Antibody variants against a GRAM domain-containing protein

The target was a GRAM domain-containing protein from Paenibacillaceae, possibly a single domain of it. The site lay across several strands, neighbouring loops and a short helical stretch.

Target sequence: MELSPSEYVVKERIPANLFRSVEAVGGRLTITNERLLFTPHMINIQTESVEINMADIVGVEKRNTMGLVPNGIKITNRYGSEFKFVVYKRAQLIELINQYRVYGMSPDSNRIY

Starting antibody Fv: VH: QVQLVQSGAEVKKPGASVKVSCKAFGYTFTDDVIHWVRQAPGQGLEWVGWINGKYGNTRYAQKFQGRVTMTRDTSISTAYMELSRLRSDDTAVYYCARDTGSYSYYFDSWGQGTMVTVSS VL: DIQMTQSPSSVSASVGDRVTIACQASQYISKRLNWYQQRPGKAPQLLIYAASRLHSGVPSRFSGSGSGTDFTLTINSLQPEDFATYYCQQTKGDPSTFGGGTKLEIK

All structures and outcomes below were predicted rather than measured, and real binding may differ. Antibody residues carry H: or L: for the heavy or light chain, target residues have no prefix, and numbering is sequential along each chain. The starting design, which gathered several heavy-chain side chains around Y79, served as the first lead.

1. H:Y55->K replaced a CDR-H2 tyrosine that rested against G80 and hydrogen-bonded to E82. The change was predicted to be tolerated, without advantage, and was not kept. Lysine touched both residues and formed a salt bridge with E82, apparently trading one polar contact for another of similar worth.

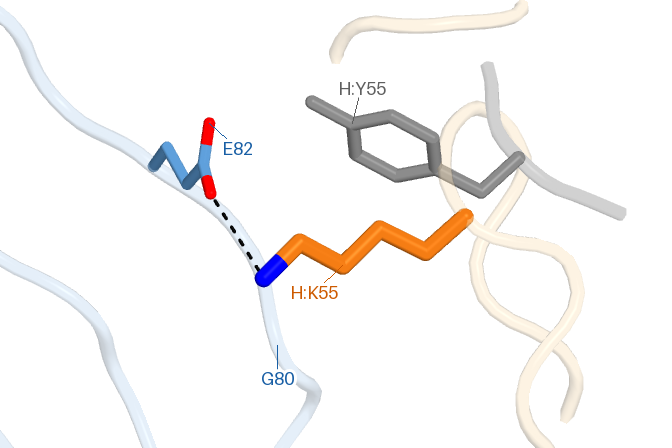
H:Y55->K beside G80 and E82, with the old side chain gray, the new one orange and target residues blue. In every panel, a dashed line is a polar contact in that particular model; the text counts only contacts that most of the models share.

2. H:V33->Y + L:K31->L changed a CDR-H1 valine lying against Y79 and a CDR-L1 lysine that grazed S6 and E34. The candidate underperformed in silico. It could not be placed reliably on the target, so crowding of Y79 by the larger ring was only a possibility, and neither change could be blamed alone.

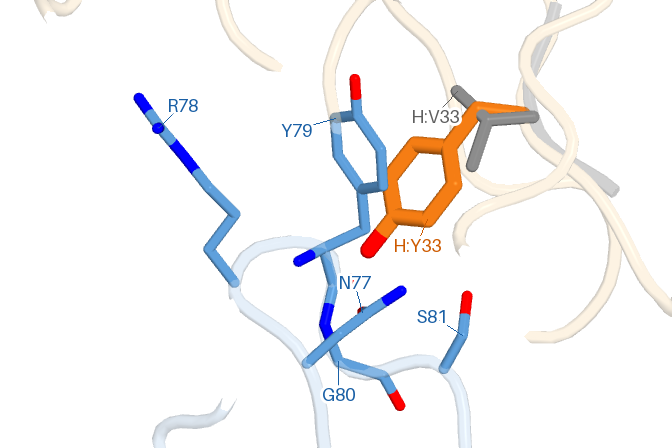
H:V33->Y, with the variant laid onto the earlier pose near N77, R78, Y79, G80 and S81.

3. H:Y55->K + H:T100->R paired the replacement of the tyrosine beside G80 and E82 with that of a CDR-H3 threonine lacking any stable target contact. This candidate came out ahead in the prediction and became the current lead. H:K55 bonded to the G80 backbone and paired with E82, while H:R100 brushed R20, E48 and S49. Since the lysine alone had been neutral, the arginine probably made the difference, by itself or together with it, though its faint contacts did not explain how.

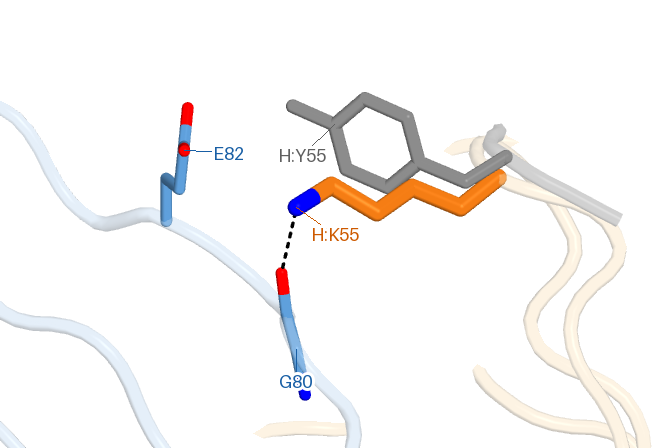
H:Y55->K with G80 and E82.

4. H:S102->L + L:R53->K altered a CDR-H3 serine that hydrogen-bonded to the E51 and N53 backbones and touched I52 and F83. The CDR-L2 arginine formed salt bridges with E7, E34 and E51 while lying against R35. The calculation disfavored the pair. Leucine retained only F83, and lysine paired only with E51, still near the like-charged R35. Lost polar contacts at either position could have been responsible.

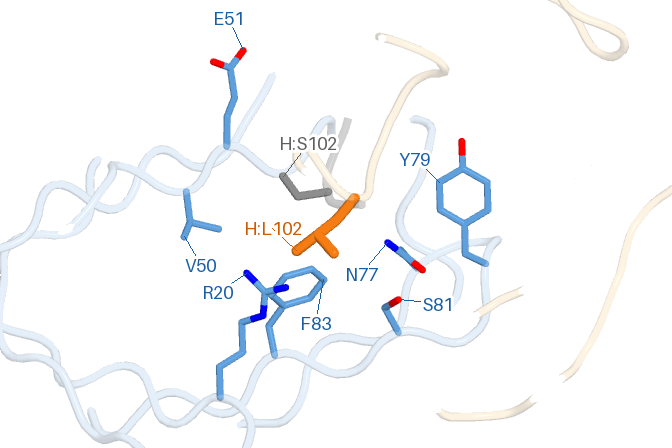
H:S102->L among target residues including E51, N77, Y79 and F83.

5. L:R53->Q changed only the arginine that reached E7, E34 and E51. The result was expected to be a weaker binder. The pose shifted, glutamine hydrogen-bonded to E2 instead, and H:S102 lost its backbone bond with N53. Matching the acidic cluster with a positive charge seemed to outweigh any repulsion from R35.

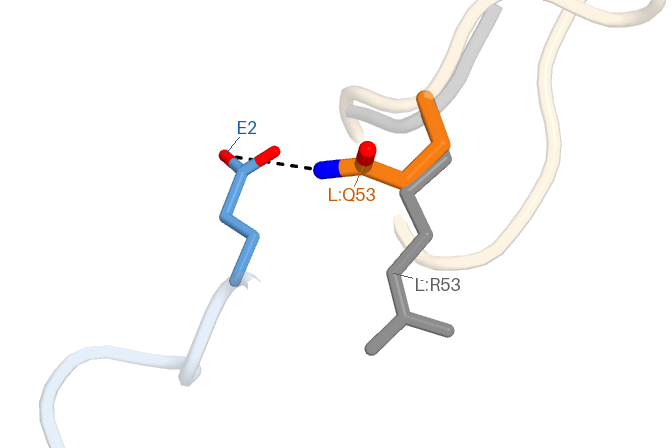
L:R53->Q near E2, with the old binder laid onto the new pose.

6. H:R98->K exchanged the CDR-H3 arginine that formed a salt bridge with E48. This was predicted to be severely damaging, and no reliable pose emerged. Lysine preserved the charge, so arginine's reach or its broader hydrogen bonding may have mattered, either toward E48 or in supporting the loop.

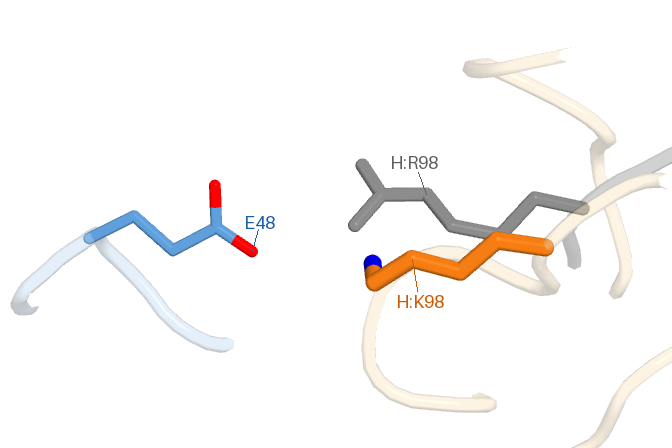
H:R98->K with E48.

7. H:S104->K replaced a CDR-H3 serine that touched Y79 and hydrogen-bonded to D56 through both backbone and side chain. The candidate came out behind in the prediction. In a shifted pose, lysine found no lasting partner, and the links from H:R98 to E48 and H:D31 to R20 disappeared. The long, charged side chain may have fitted poorly here.

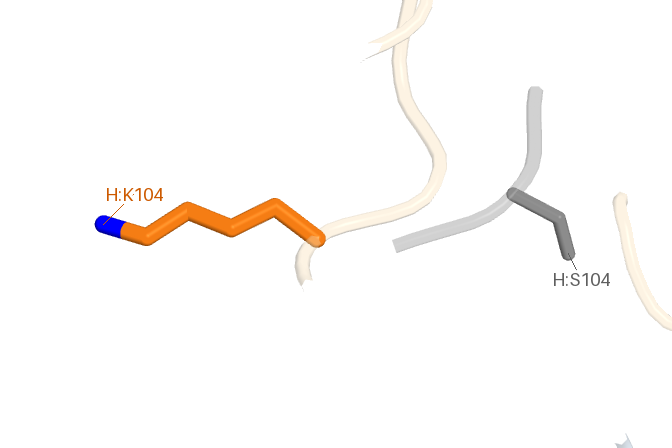
H:S104->K, with the old binder laid onto the new pose.

8. L:G93->D changed a CDR-L3 glycine that had no persistent contact with the target. The candidate outperformed the current lead in silico by a wide margin and replaced it. Aspartate made no stable contact either, but elsewhere L:K31 paired with E34, L:R53 hydrogen-bonded to S4 and L:Y28 met D108. The benefit was presumably indirect, perhaps through a less flexible loop or a better local charge balance.

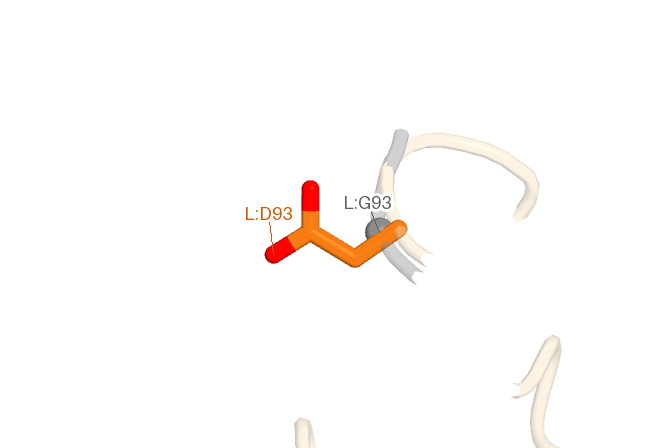
Close-up of L:G93->D.

9. H:S104->P replaced the serine that now hydrogen-bonded to D56 and R78 and lay against R78 and Y79. The calculation favored this candidate, which became the current lead. Proline had no lasting target contact, but the pose moved: H:Y105 engaged D56 and the H:G101 backbone bonded to S81, while H:H35 lost its hydrogen bond to Y79. Lysine had also given up the serine's contacts, so the difference probably lay in how proline's constrained backbone shaped the loop.

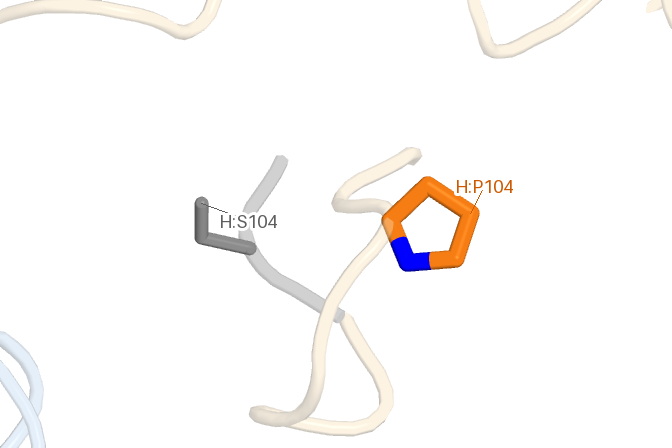
H:S104->P, with the old binder superimposed on the new pose.

10. H:G101->P + H:Y103->G altered CDR-H3 at a glycine whose backbone bonded to N77 and S81, and at a tyrosine that lay over E51 and N53 and bonded backbone to backbone with E51. The candidate fell far behind in the prediction. The backbone bonds to N77 and E51 survived, but the S81 bond and the ring's packing did not. Those losses or altered loop flexibility could have contributed, and the two changes were not separated.

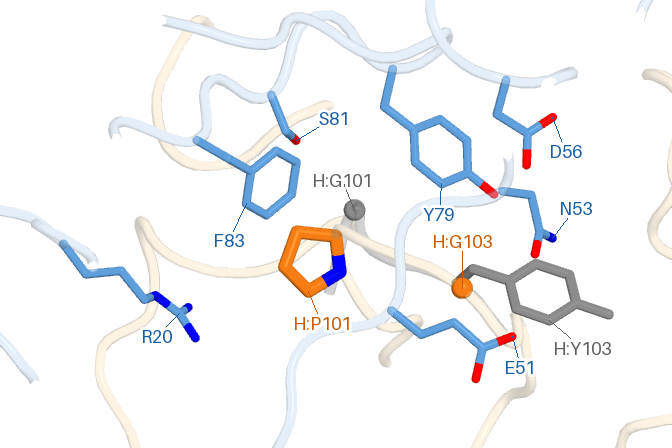
H:G101->P + H:Y103->G among target residues including E51, N53, Y79 and S81.

11. H:W50->L + H:N57->M replaced a CDR-H2 tryptophan pressed against Y79 and an asparagine that skimmed Y79 and G80. Together they were predicted to be damaging. Leucine still touched Y79, and methionine settled against Y79 and G80, so the contacts offered no clear explanation. Losing the broad aromatic surface was one possible cause.

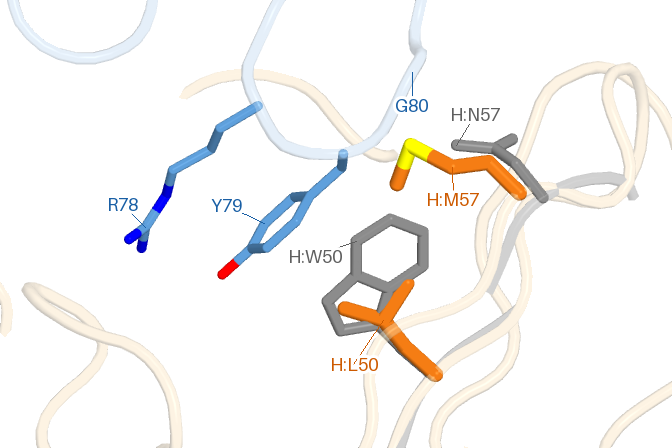
H:W50->L + H:N57->M beside R78, Y79 and G80.

12. L:D94->E lengthened a CDR-L3 aspartate that formed a salt bridge with R78. The candidate underperformed in silico. Glutamate lost that bridge and only grazed Y79, and new heavy-chain hydrogen bonds did not compensate. The pairing with R78 seemed to depend on length as well as charge.

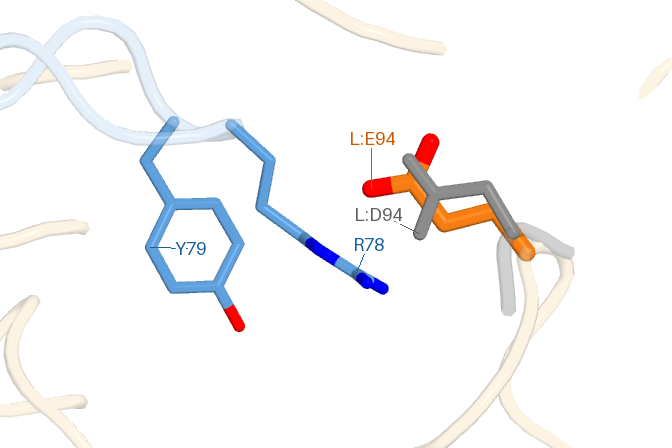
L:D94->E with R78 and Y79.

13. H:K54->D reversed the charge of a CDR-H2 lysine close to the positive K84. The candidate came out about level in the prediction and was not kept. Aspartate sat near the negative E82, so one repulsion had probably been exchanged for another.

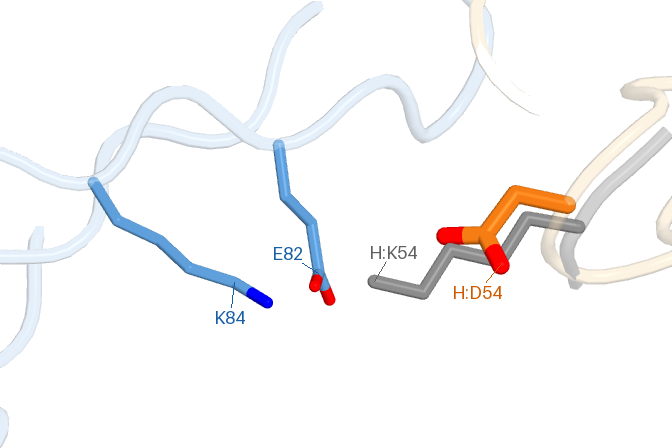
H:K54->D with E82 and K84.

14. H:Y105->F removed the hydroxyl from a CDR-H3 tyrosine that hydrogen-bonded to D56 and leaned on D56 and Y79. The change was predicted to be tolerated, and the current lead stood. Phenylalanine kept the packing without the hydrogen bond, suggesting that the ring did most of the work.

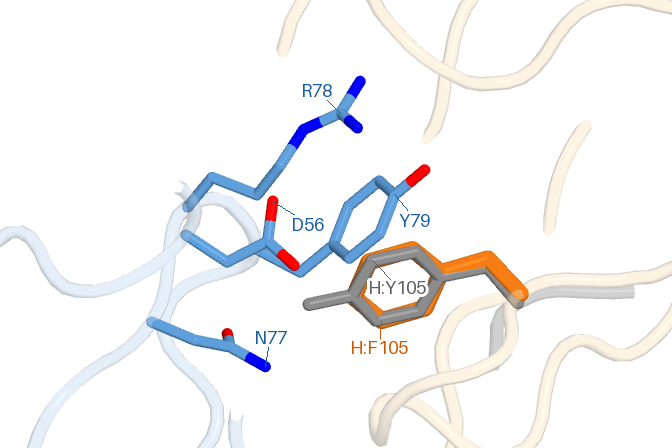
H:Y105->F near D56, N77, R78 and Y79.

15. L:T91->R replaced a CDR-L3 threonine whose backbone hydrogen-bonded to R78. This candidate was expected to be a much weaker binder. Arginine kept that bond and added one to Y79, but H:V33 and H:H35 lost their packing against Y79, and R78 switched from L:D94 to L:D93. The bulky side chain probably disturbed the pocket around Y79.

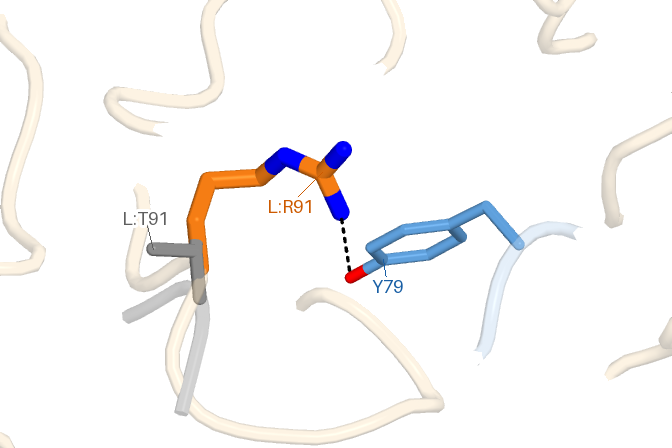
L:T91->R with Y79.

16. L:T91->S changed the same threonine, with its backbone bond to R78. The calculation showed no clear preference, and the current lead remained. Serine preserved the bond, while H:D99 gained contact with Y79 and H:Y105 with R78. Either small side chain appeared compatible with a contact made through the backbone.

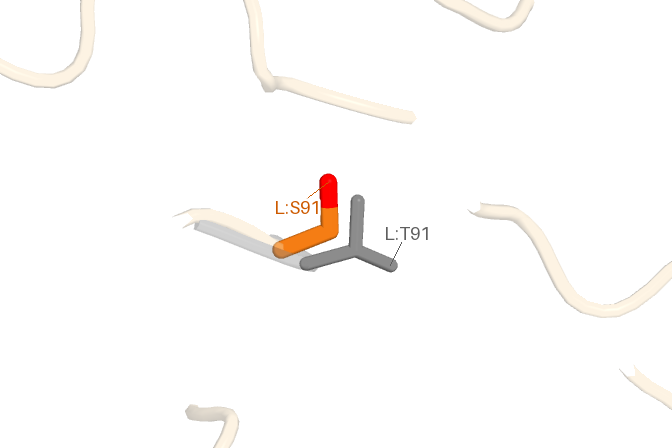
Close-up of L:T91->S.

The best design overall was candidate 9, carrying H:Y55->K + H:T100->R + H:S104->P + L:G93->D. It far outperformed the start in silico, and its interface was predicted with confidence.

Final sequence: VH: QVQLVQSGAEVKKPGASVKVSCKAFGYTFTDDVIHWVRQAPGQGLEWVGWINGKKGNTRYAQKFQGRVTMTRDTSISTAYMELSRLRSDDTAVYYCARDRGSYPYYFDSWGQGTMVTVSS VL: DIQMTQSPSSVSASVGDRVTIACQASQYISKRLNWYQQRPGKAPQLLIYAASRLHSGVPSRFSGSGSGTDFTLTINSLQPEDFATYYCQQTKDDPSTFGGGTKLEIK

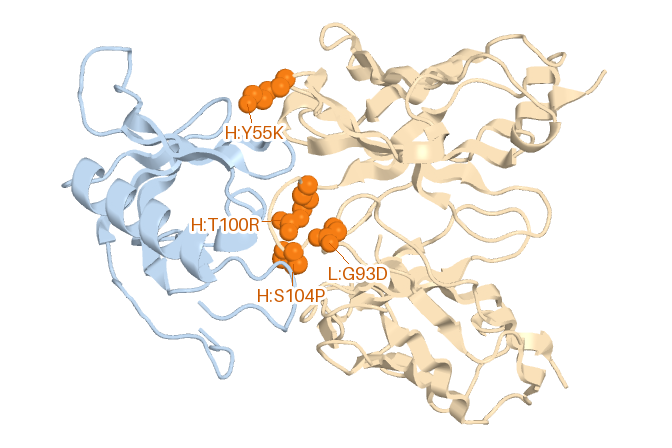
The final complex, with the target pale blue, the binder pale orange and side chains that differ from the start as orange spheres.

Overall, the predictions favored enclosing Y79 with H:V33, H:H35, H:W50 and an aromatic ring at H:105, while H:N52 bonded to its backbone. Beside R78, they preferred a small residue at L:91 and aspartate over glutamate at L:94. Positive side chains suited the acidic surface, with L:R32 at D56, arginine at L:53 and H:K55 at E82, although tyrosine had served about equally there. H:G101, H:S102 and H:Y103 met the target's strands through backbone bonds and packing.

The calculation also favored H:R100, H:P104 and L:D93, which had little direct contact and probably acted through loop shape or local charge. It disfavored lysine at H:98 or H:104, glutamine at L:53 and arginine at L:91, as well as the paired changes that reworked the Y79 pocket or the stretch from H:G101 to H:Y103.